# Reading the interface between a helical minibinder and Not1

The surface covered by this binder was a largely helical, hydrophobic face of the C-terminal domain of Not1, the scaffold of the eukaryotic CCR4-Not complex. Leucines, isoleucines and aromatic rings made up much of it, with loops and charged side chains alongside.

Target sequence: MHWRYLFLNAIANQLRYPNSHTHYFSCTMLYLFAEANTEAIQEQITRVLLERLIVNRPHPWGLLITFIELIKNPAFKFWNHEFVHCAPEIEKLFQSVAQCCMGQKQAQQVMEGSGAS

Starting binder, 64 residues: GSPSEEEKRALAVAVLSLLIRLINSGGGLSSEEIVEELKQNFSEEQISIAFEYIFRAMFRRRRQ

Folding the sequences together gives this model.
Amino acid sequence: MHWRYLFLNAIANQLRYPNSHTHYFSCTMLYLFAEANTEAIQEQITRVLLERLIVNRPHPWGLLITFIELIKNPAFKFWNHEFVHCAPEIEKLFQSVAQCCMGQKQAQQVMEGSGAS
Amino acid sequence: GSPSEEEKRALAVAVLSLLIRLINSGGGLSSEEIVEELKQNFSEEQISIAFEYIFRAMFRRRRQ
Repeated sequence: MHWRYLFLNAIANQLRYPNSHTHYFSCTMLYLFAEANTEAIQEQITRVLLERLIVNRPHPWGLLITFIELIKNPAFKFWNHEFVHCAPEIEKLFQSVAQCCMGQKQAQQVMEGSGAS
Repeated sequence: GSPSEEEKRALAVAVLSLLIRLINSGGGLSSEEIVEELKQNFSEEQISIAFEYIFRAMFRRRRQ
């Protein structure tokens, strides 16, 4: 079904140009992530957000705020999803980040992979 | 000139390092406050380069 993708793109376009409804569209995108019954939907939402974050003019601050909330709020468990933690390049990137941050115990709440029960 | 792949990776590490430090801070910063801190440390172009690298790292595994 392609209607979900079109709907997600419409929401993301509203987030690209912040306006009086940006908070509403941000919350809607996060709600859809939380209510998704498959990781395929969660992956689609993540892809839609990230592919628009690479546009550098004008910088899409509404999209960035939404993505940061997605990775920051532990309720979404963003980093625990297979489409995220099974990507070997992402694992290597976060290993480098952990070493750069302080070289200590990994960021438990962000990259909990094999350490989560 | 244009940044190399190694330079892009280093920028992505720097941006993610700042994000993780801010997310884990004891002050409980809002997402808006975190974005403002990113803007104080990186240009718009640098942020775009970093997220392009992150996007490629996350979704490249889907390529044949």

Binder helix 1 lay against target L93, S96 and V97, helix 2 crossed the target from W61 to K72, and helix 3 ran from target W61 past L50 toward E43 and I90. All structures and effects on binding described here came from computation rather than experiment. Each variant was built on the current lead, the best design up to that point, and compared with it.

## 1. R21→S and F51→M

In binder helix 1, R21 only grazed target C101, while F51 in helix 3 rested on target L53, L64 and F67. For predicted binding, R21→S with F51→M was beneficial, and the variant became the current lead.

S21 made no lasting contact, and M51 kept the ring's partners. The contacts did not explain the gain, and neither substitution could be credited alone.

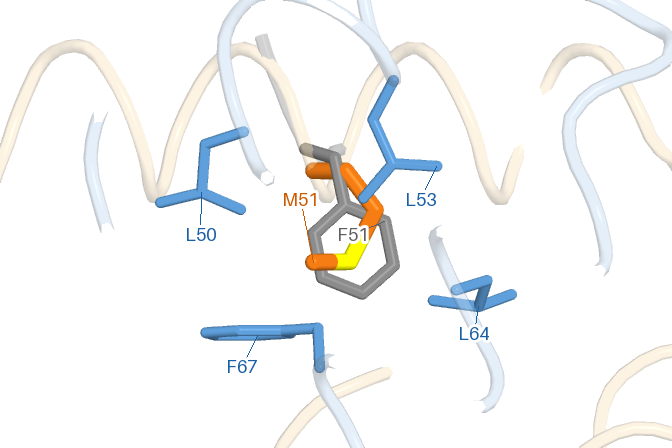
F51→M beside target L50, L53, L64 and F67, with the old side chain gray, the new one orange and target residues blue. The close-ups each come from a single predicted structure, whose polar contacts are dashed; a bond that most other predictions lack is treated as absent in the text.

## 2. E32→R and S48→E

Binder E32 in helix 2 lay against target I65, and S48 in helix 3 had no steady partner in the current lead. Introducing E32→R and S48→E shifted modelled binding unfavorably, and both were dropped.

R32 still met target I65, while E48 only skimmed the target from L53 to R57. The pose moved and helix 1 exchanged several contacts. A carboxylate near target L53 and I54 may have been costly to desolvate, though the arginine could also have contributed.

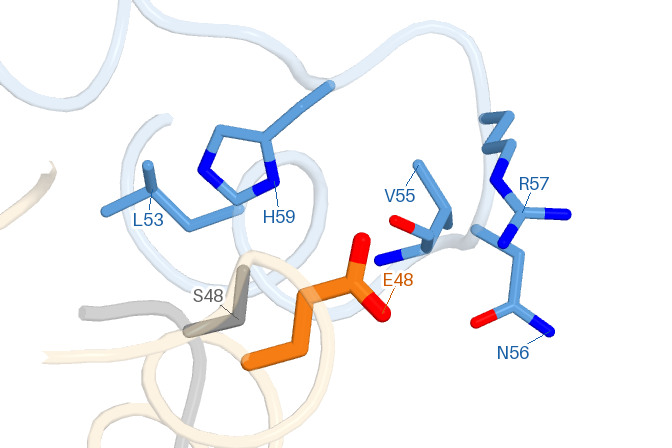
S48→E with target L53, V55, N56, R57 and H59.

## 3. E44→K

Binder E44, early in helix 3, leaned on target W61. Under E44→K, predicted binding was preserved, and the current lead stood.

K44 touched target H59 and W61, while binder V35 lost contact with W61. Tolerance of the reversed charge suggested that this position worked mainly through the aliphatic stem common to both side chains.

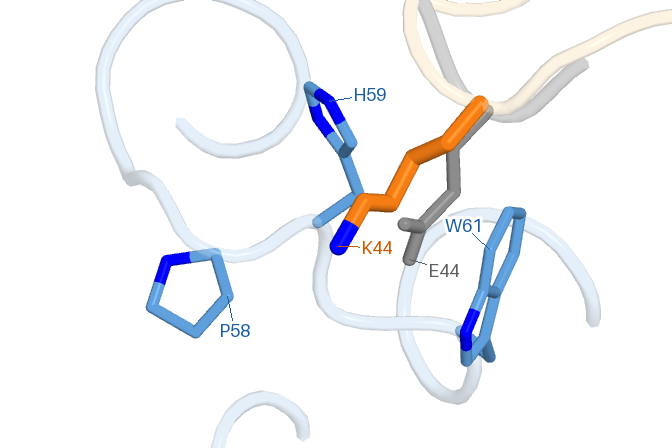
E44→K with target P58, H59 and W61.

## 4. V13→L and E32→N

Binder V13 in helix 1 sat against target S96, V97 and C100, and E32 against target I65. In computed binding, V13→L with E32→N proved detrimental, so neither was kept.

L13 met target L93 instead, binder L16 lost target V97, and N32 stayed on I65. The longer leucine may have disturbed the seating of helix 1, but its effect was not separated from the asparagine's.

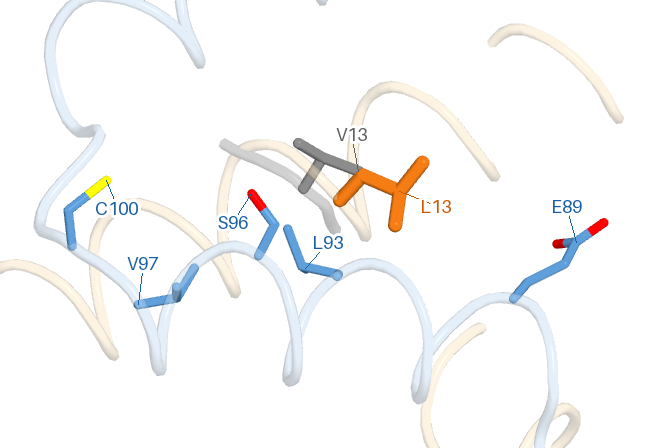
V13→L with target E89, L93, S96, V97 and C100.

## 5. E32→M and V35→F

On binder helix 2, E32 touched target I65, and V35 touched target W61, L64 and I65. Placed in the current lead, E32→M and V35→F left predicted binding where it was and were not adopted.

Both new residues kept the old partners, while helix 1 lost contact with target I71 and F94. The extra hydrophobic bulk apparently found no new surface to cover.

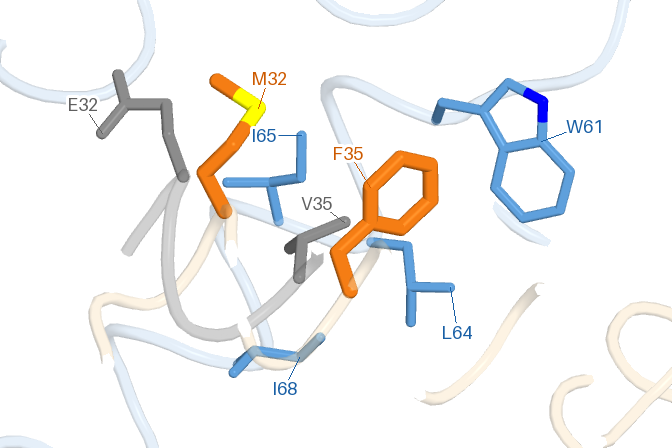
V35→F and E32→M with target W61, L64, I65 and I68.

## 6. S31→D and F55→Y

Binder S31 in helix 2 nestled against target I65, I68 and E69, hydrogen bonding to both the backbone and side chain of E69. F55 in helix 3 covered target L50, E51 and I54. With S31→D and F55→Y, modelled binding was impaired, and the pair was set aside.

D31 formed a salt bridge with target K72, but lost the serine's hydrogen bonds and put a negative charge beside E69. Y55 added contact with target R47 and a hydrogen bond to E51. The damage at position 31 probably outweighed these additions.

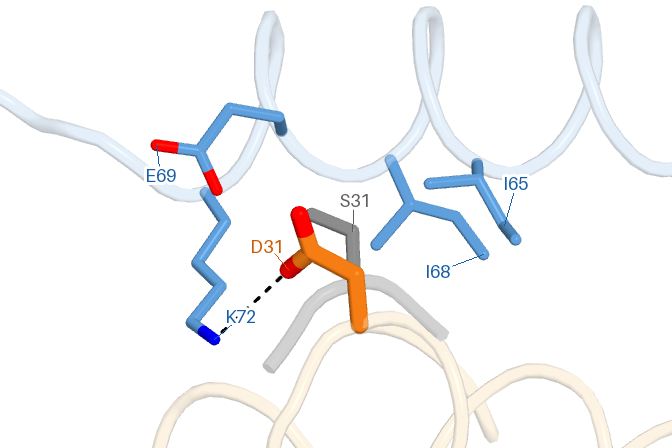
S31→D with target I65, I68, E69 and K72.

## 7. S48→Y

Binder S48 in helix 3 still had no persistent contact. As far as predicted binding went, S48→Y was neutral, and the serine stayed.

The tyrosine reached R57 and P60 in a target loop. Laying a ring against that loop perhaps buried too little hydrophobic surface to matter.

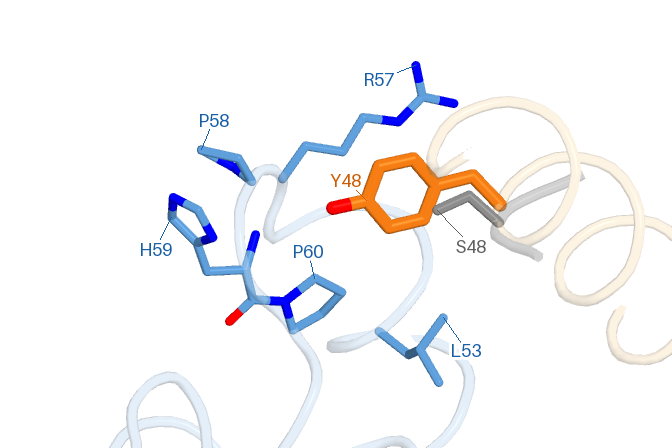
S48→Y with target L53, R57, P58, H59 and P60.

## 8. S48→I

The same unengaged binder serine was next replaced by isoleucine. S48→I shifted computed binding favorably, and this variant became the current lead.

I48 settled against target L53, I54 and P60. The pose adjusted, bringing binder I20 and N24 onto target C100 while costing some contacts, including the backbone hydrogen bond from binder L29 to target K72. Unlike tyrosine, isoleucine engaged the target's aliphatic L53 and I54, which likely explained its advantage.

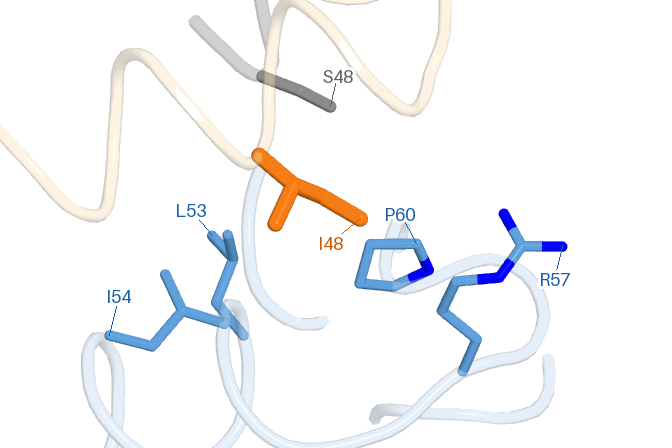
S48→I with target L53, I54, R57 and P60.

## 9. L19→W and I48→D

Binder L19 in helix 1 touched target I68, and I48 covered target L53, I54 and P60. Under L19→W and I48→D, predicted binding was severely impaired, and the variant was discarded.

No reliable pose emerged, so there were no new contacts to interpret. Tryptophan may have crowded the interface, and aspartate would have brought charge to a hydrophobic patch. Either or both could have been responsible.

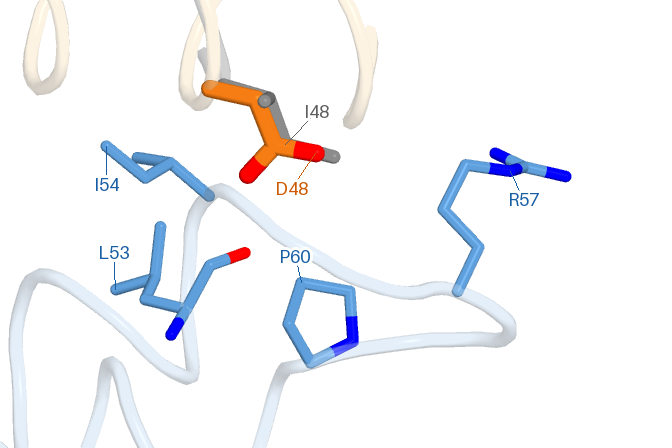
I48→D, with the variant laid onto the earlier design's pose, beside target L53, I54, R57 and P60.

## 10. I20→M and K39→R

Binder I20 in helix 1 contacted target S96, V97 and C100, while K39 in helix 2 lay on target W61. For modelled binding, I20→M with K39→R was neutral, and neither was carried forward.

M20 kept only target V97, and R39 stayed on W61. Binder R9 gained hydrogen bonds to target S96 and the backbone of K92, possibly offsetting the lost packing.

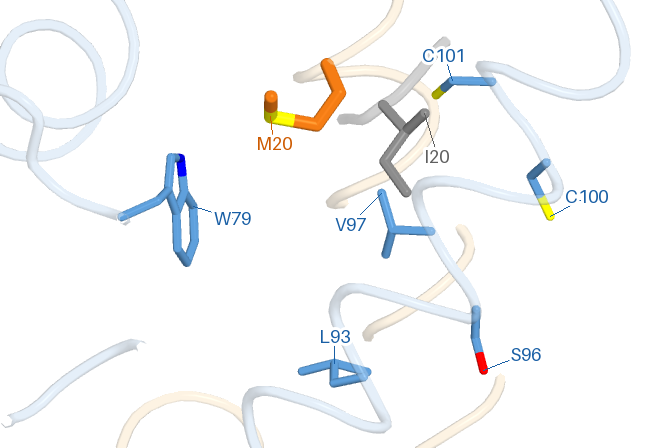
I20→M with target W79, L93, S96, V97, C100 and C101.

## 11. S31→E and E32→M

Binder S31 touched target I68 and hydrogen bonded to E69, and its neighbor E32 rested on target I65. Together, S31→E and E32→M shifted predicted binding sharply for the worse and were rejected.

E31 lost the hydrogen bonds and brought its charge close to target E69, while M32 remained on I65. Since M32 had been tolerated in variant 5, suspicion fell on E31. Both acids tried here had replaced a hydrogen bond donor with a group likely to repel the target glutamate.

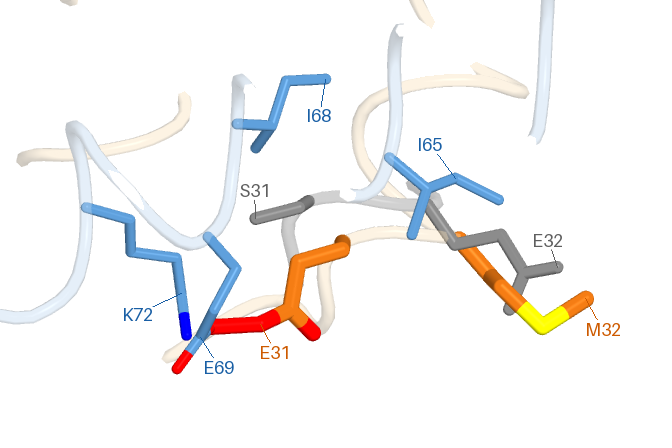
S31→E and E32→M with target I65, I68, E69 and K72.

## 12. I23→L and M51→F

Binder I23, late in helix 1, touched target C100 and C101, and M51 sat on target L53, L64 and F67. With I23→L and M51→F, computed binding improved, giving a new current lead.

L23 kept both cysteines and also reached target K72, while F51 had the same partners as methionine. Binder L29 regained its backbone hydrogen bond to K72, and binder L19 picked up target V97. Leucine's different branching may have seated the end of helix 1 and the following loop more snugly.

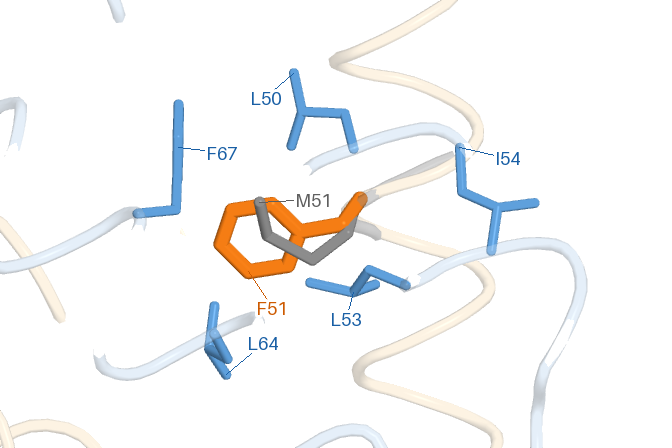
M51→F with target L50, L53, I54, L64 and F67.

## 13. F51→M

Binder F51, back on target L53, L64 and F67, was now changed alone. In terms of predicted binding, F51→M was neutral, so phenylalanine remained.

M51 touched the same residues, and either hydrophobic side chain seemed adequate. This pointed to I23→L as the source of the preceding gain. It also hinted that R21→S had mattered in variant 1, although that background was different.

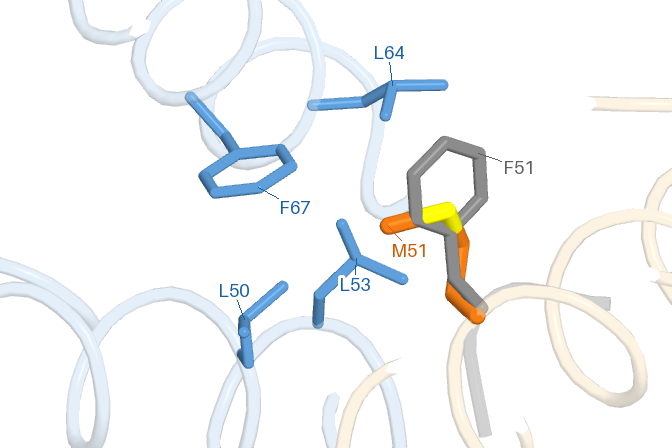
F51→M with target L50, L53, L64 and F67.

## 14. L29→Y

Binder L29, in the loop between helices 1 and 2, hydrogen bonded through its backbone to target K72. In the current lead, L29→Y moved modelled binding in an unfavorable direction and was not retained.

Y29 merely brushed K72, the hydrogen bond was gone, and helix 1 contacts were rearranged. The leucine side chain may have held the loop in a shape that presented its backbone to the target.

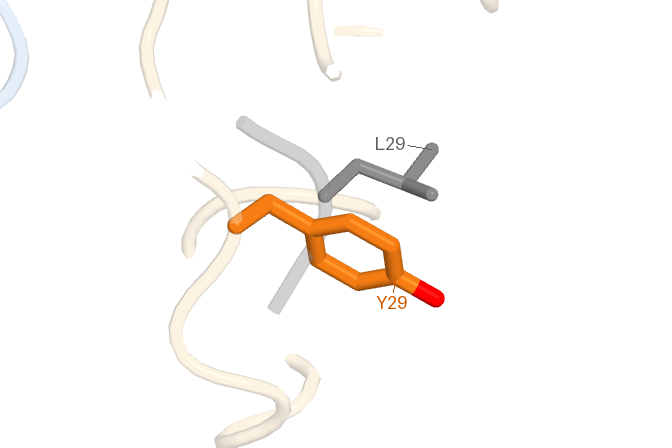
L29→Y, with no target residue close enough to be drawn.

## 15. N24→A and A57→E

Binder N24 in helix 1 scarcely reached target C100. A57 in helix 3 lay against target I90 and shared a backbone-to-backbone hydrogen bond with target A87. Under N24→A and A57→E, predicted binding was greatly impaired, and both were dropped.

A24 remained marginal, while E57 lost the hydrogen bond and only grazed target C86 and I90. Such a close backbone approach probably needed a small side chain, and target E89 nearby may have further disfavored an acid. A57→E was the likelier cause, though it was not tested alone.

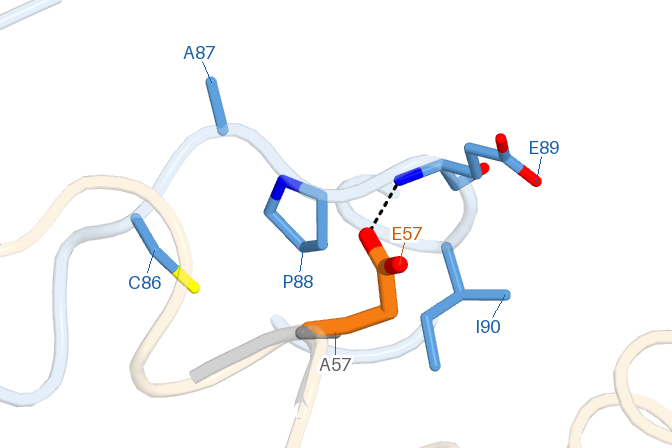
A57→E with target C86, A87, P88, E89 and I90.

## 16. S17→T and A50→G

Binder S17 in helix 1 made only glancing contact with target L93, and A50 in helix 3 had no steady target partner. For computed binding, S17→T with A50→G was detrimental, and the current lead was unchanged.

Neither new residue engaged the target any further, so the local contacts offered no explanation. Glycine may have destabilized helix 3, and β-branched threonine may have fitted helix 1 poorly.

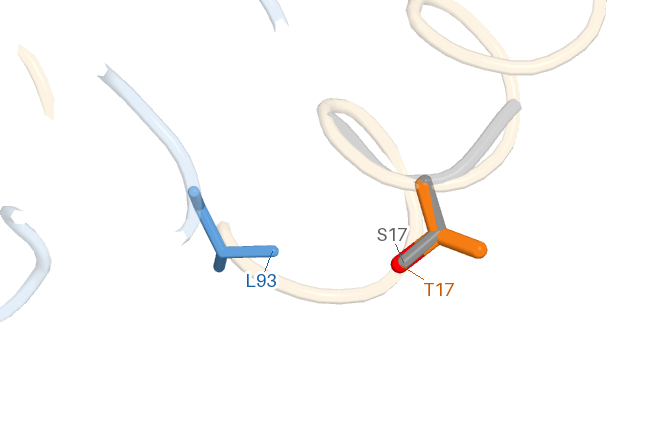
S17→T with target L93.

## 17. S2→N and F55→Y

Binder S2, in the N-terminal loop, had no stable contact, while F55 spanned target R47, L50, E51 and I54. Adding S2→N and F55→Y left predicted binding essentially unchanged, and neither was taken up.

N2 stayed unengaged. Y55 kept the ring's partners and hydrogen bonded to target E51, perhaps only repaying the cost of desolvating its hydroxyl. Its tolerance here strengthened the case against S31→D in variant 6.

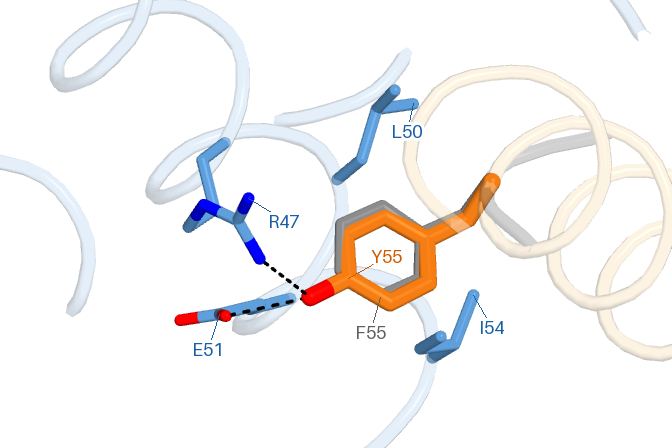
F55→Y with target R47, L50, E51 and I54.

## The final design and what this surface favors

The best design was variant 12, whose predicted binding was far better than the starting binder's and whose interface was modelled with confidence. It carried R21→S, I23→L and S48→I, with position 51 returned to phenylalanine.

Final binder: GSPSEEEKRALAVAVLSLLISLLNSGGGLSSEEIVEELKQNFSEEQIIIAFEYIFRAMFRRRRQ

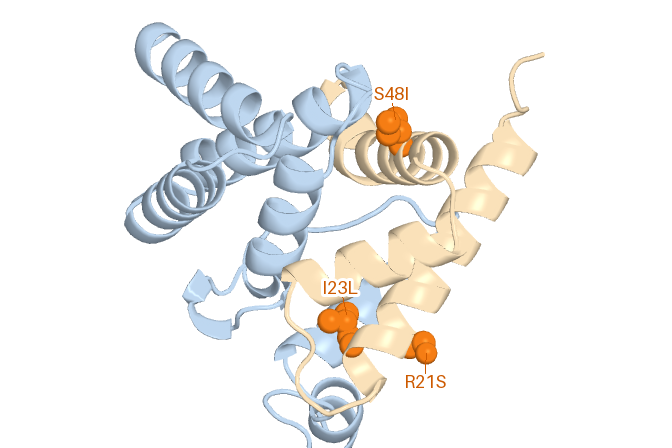
The whole final complex, with the target pale blue, the binder pale orange and side chains that differ from the start as orange spheres.

The predictions favored a continuous hydrophobic face on binder helix 3: isoleucine at 48 against target I54 and P60, phenylalanine or methionine at 51 against target L53, L64 and F67, and an aromatic ring at 55 over target L50 and I54. Binder F59 extended this face to target E43, T46 and R47, but was never varied. On helix 1, they favored leucine at 23, bridging target K72, C100 and C101, with aliphatic residues at 13, 16, 19 and 20 covering target I68, L93 and V97.

The favored polar contacts were close ones: binder serine 31 with target E69, the backbone of binder leucine 29 with target K72, and the backbone of binder alanine 57 with target A87. Around target W61 and I65, binder positions 35, 39 and 44 accepted substitutions without predicted benefit.

The predictions argued against tyrosine at binder position 29 and, with the caution due to paired substitutions, against acids at 31, 48 and 57. Larger residues at 13 and 19 and glycine within helix 3 were also suspect. Overall, they rewarded well-fitted aliphatic side chains more than added bulk or charge.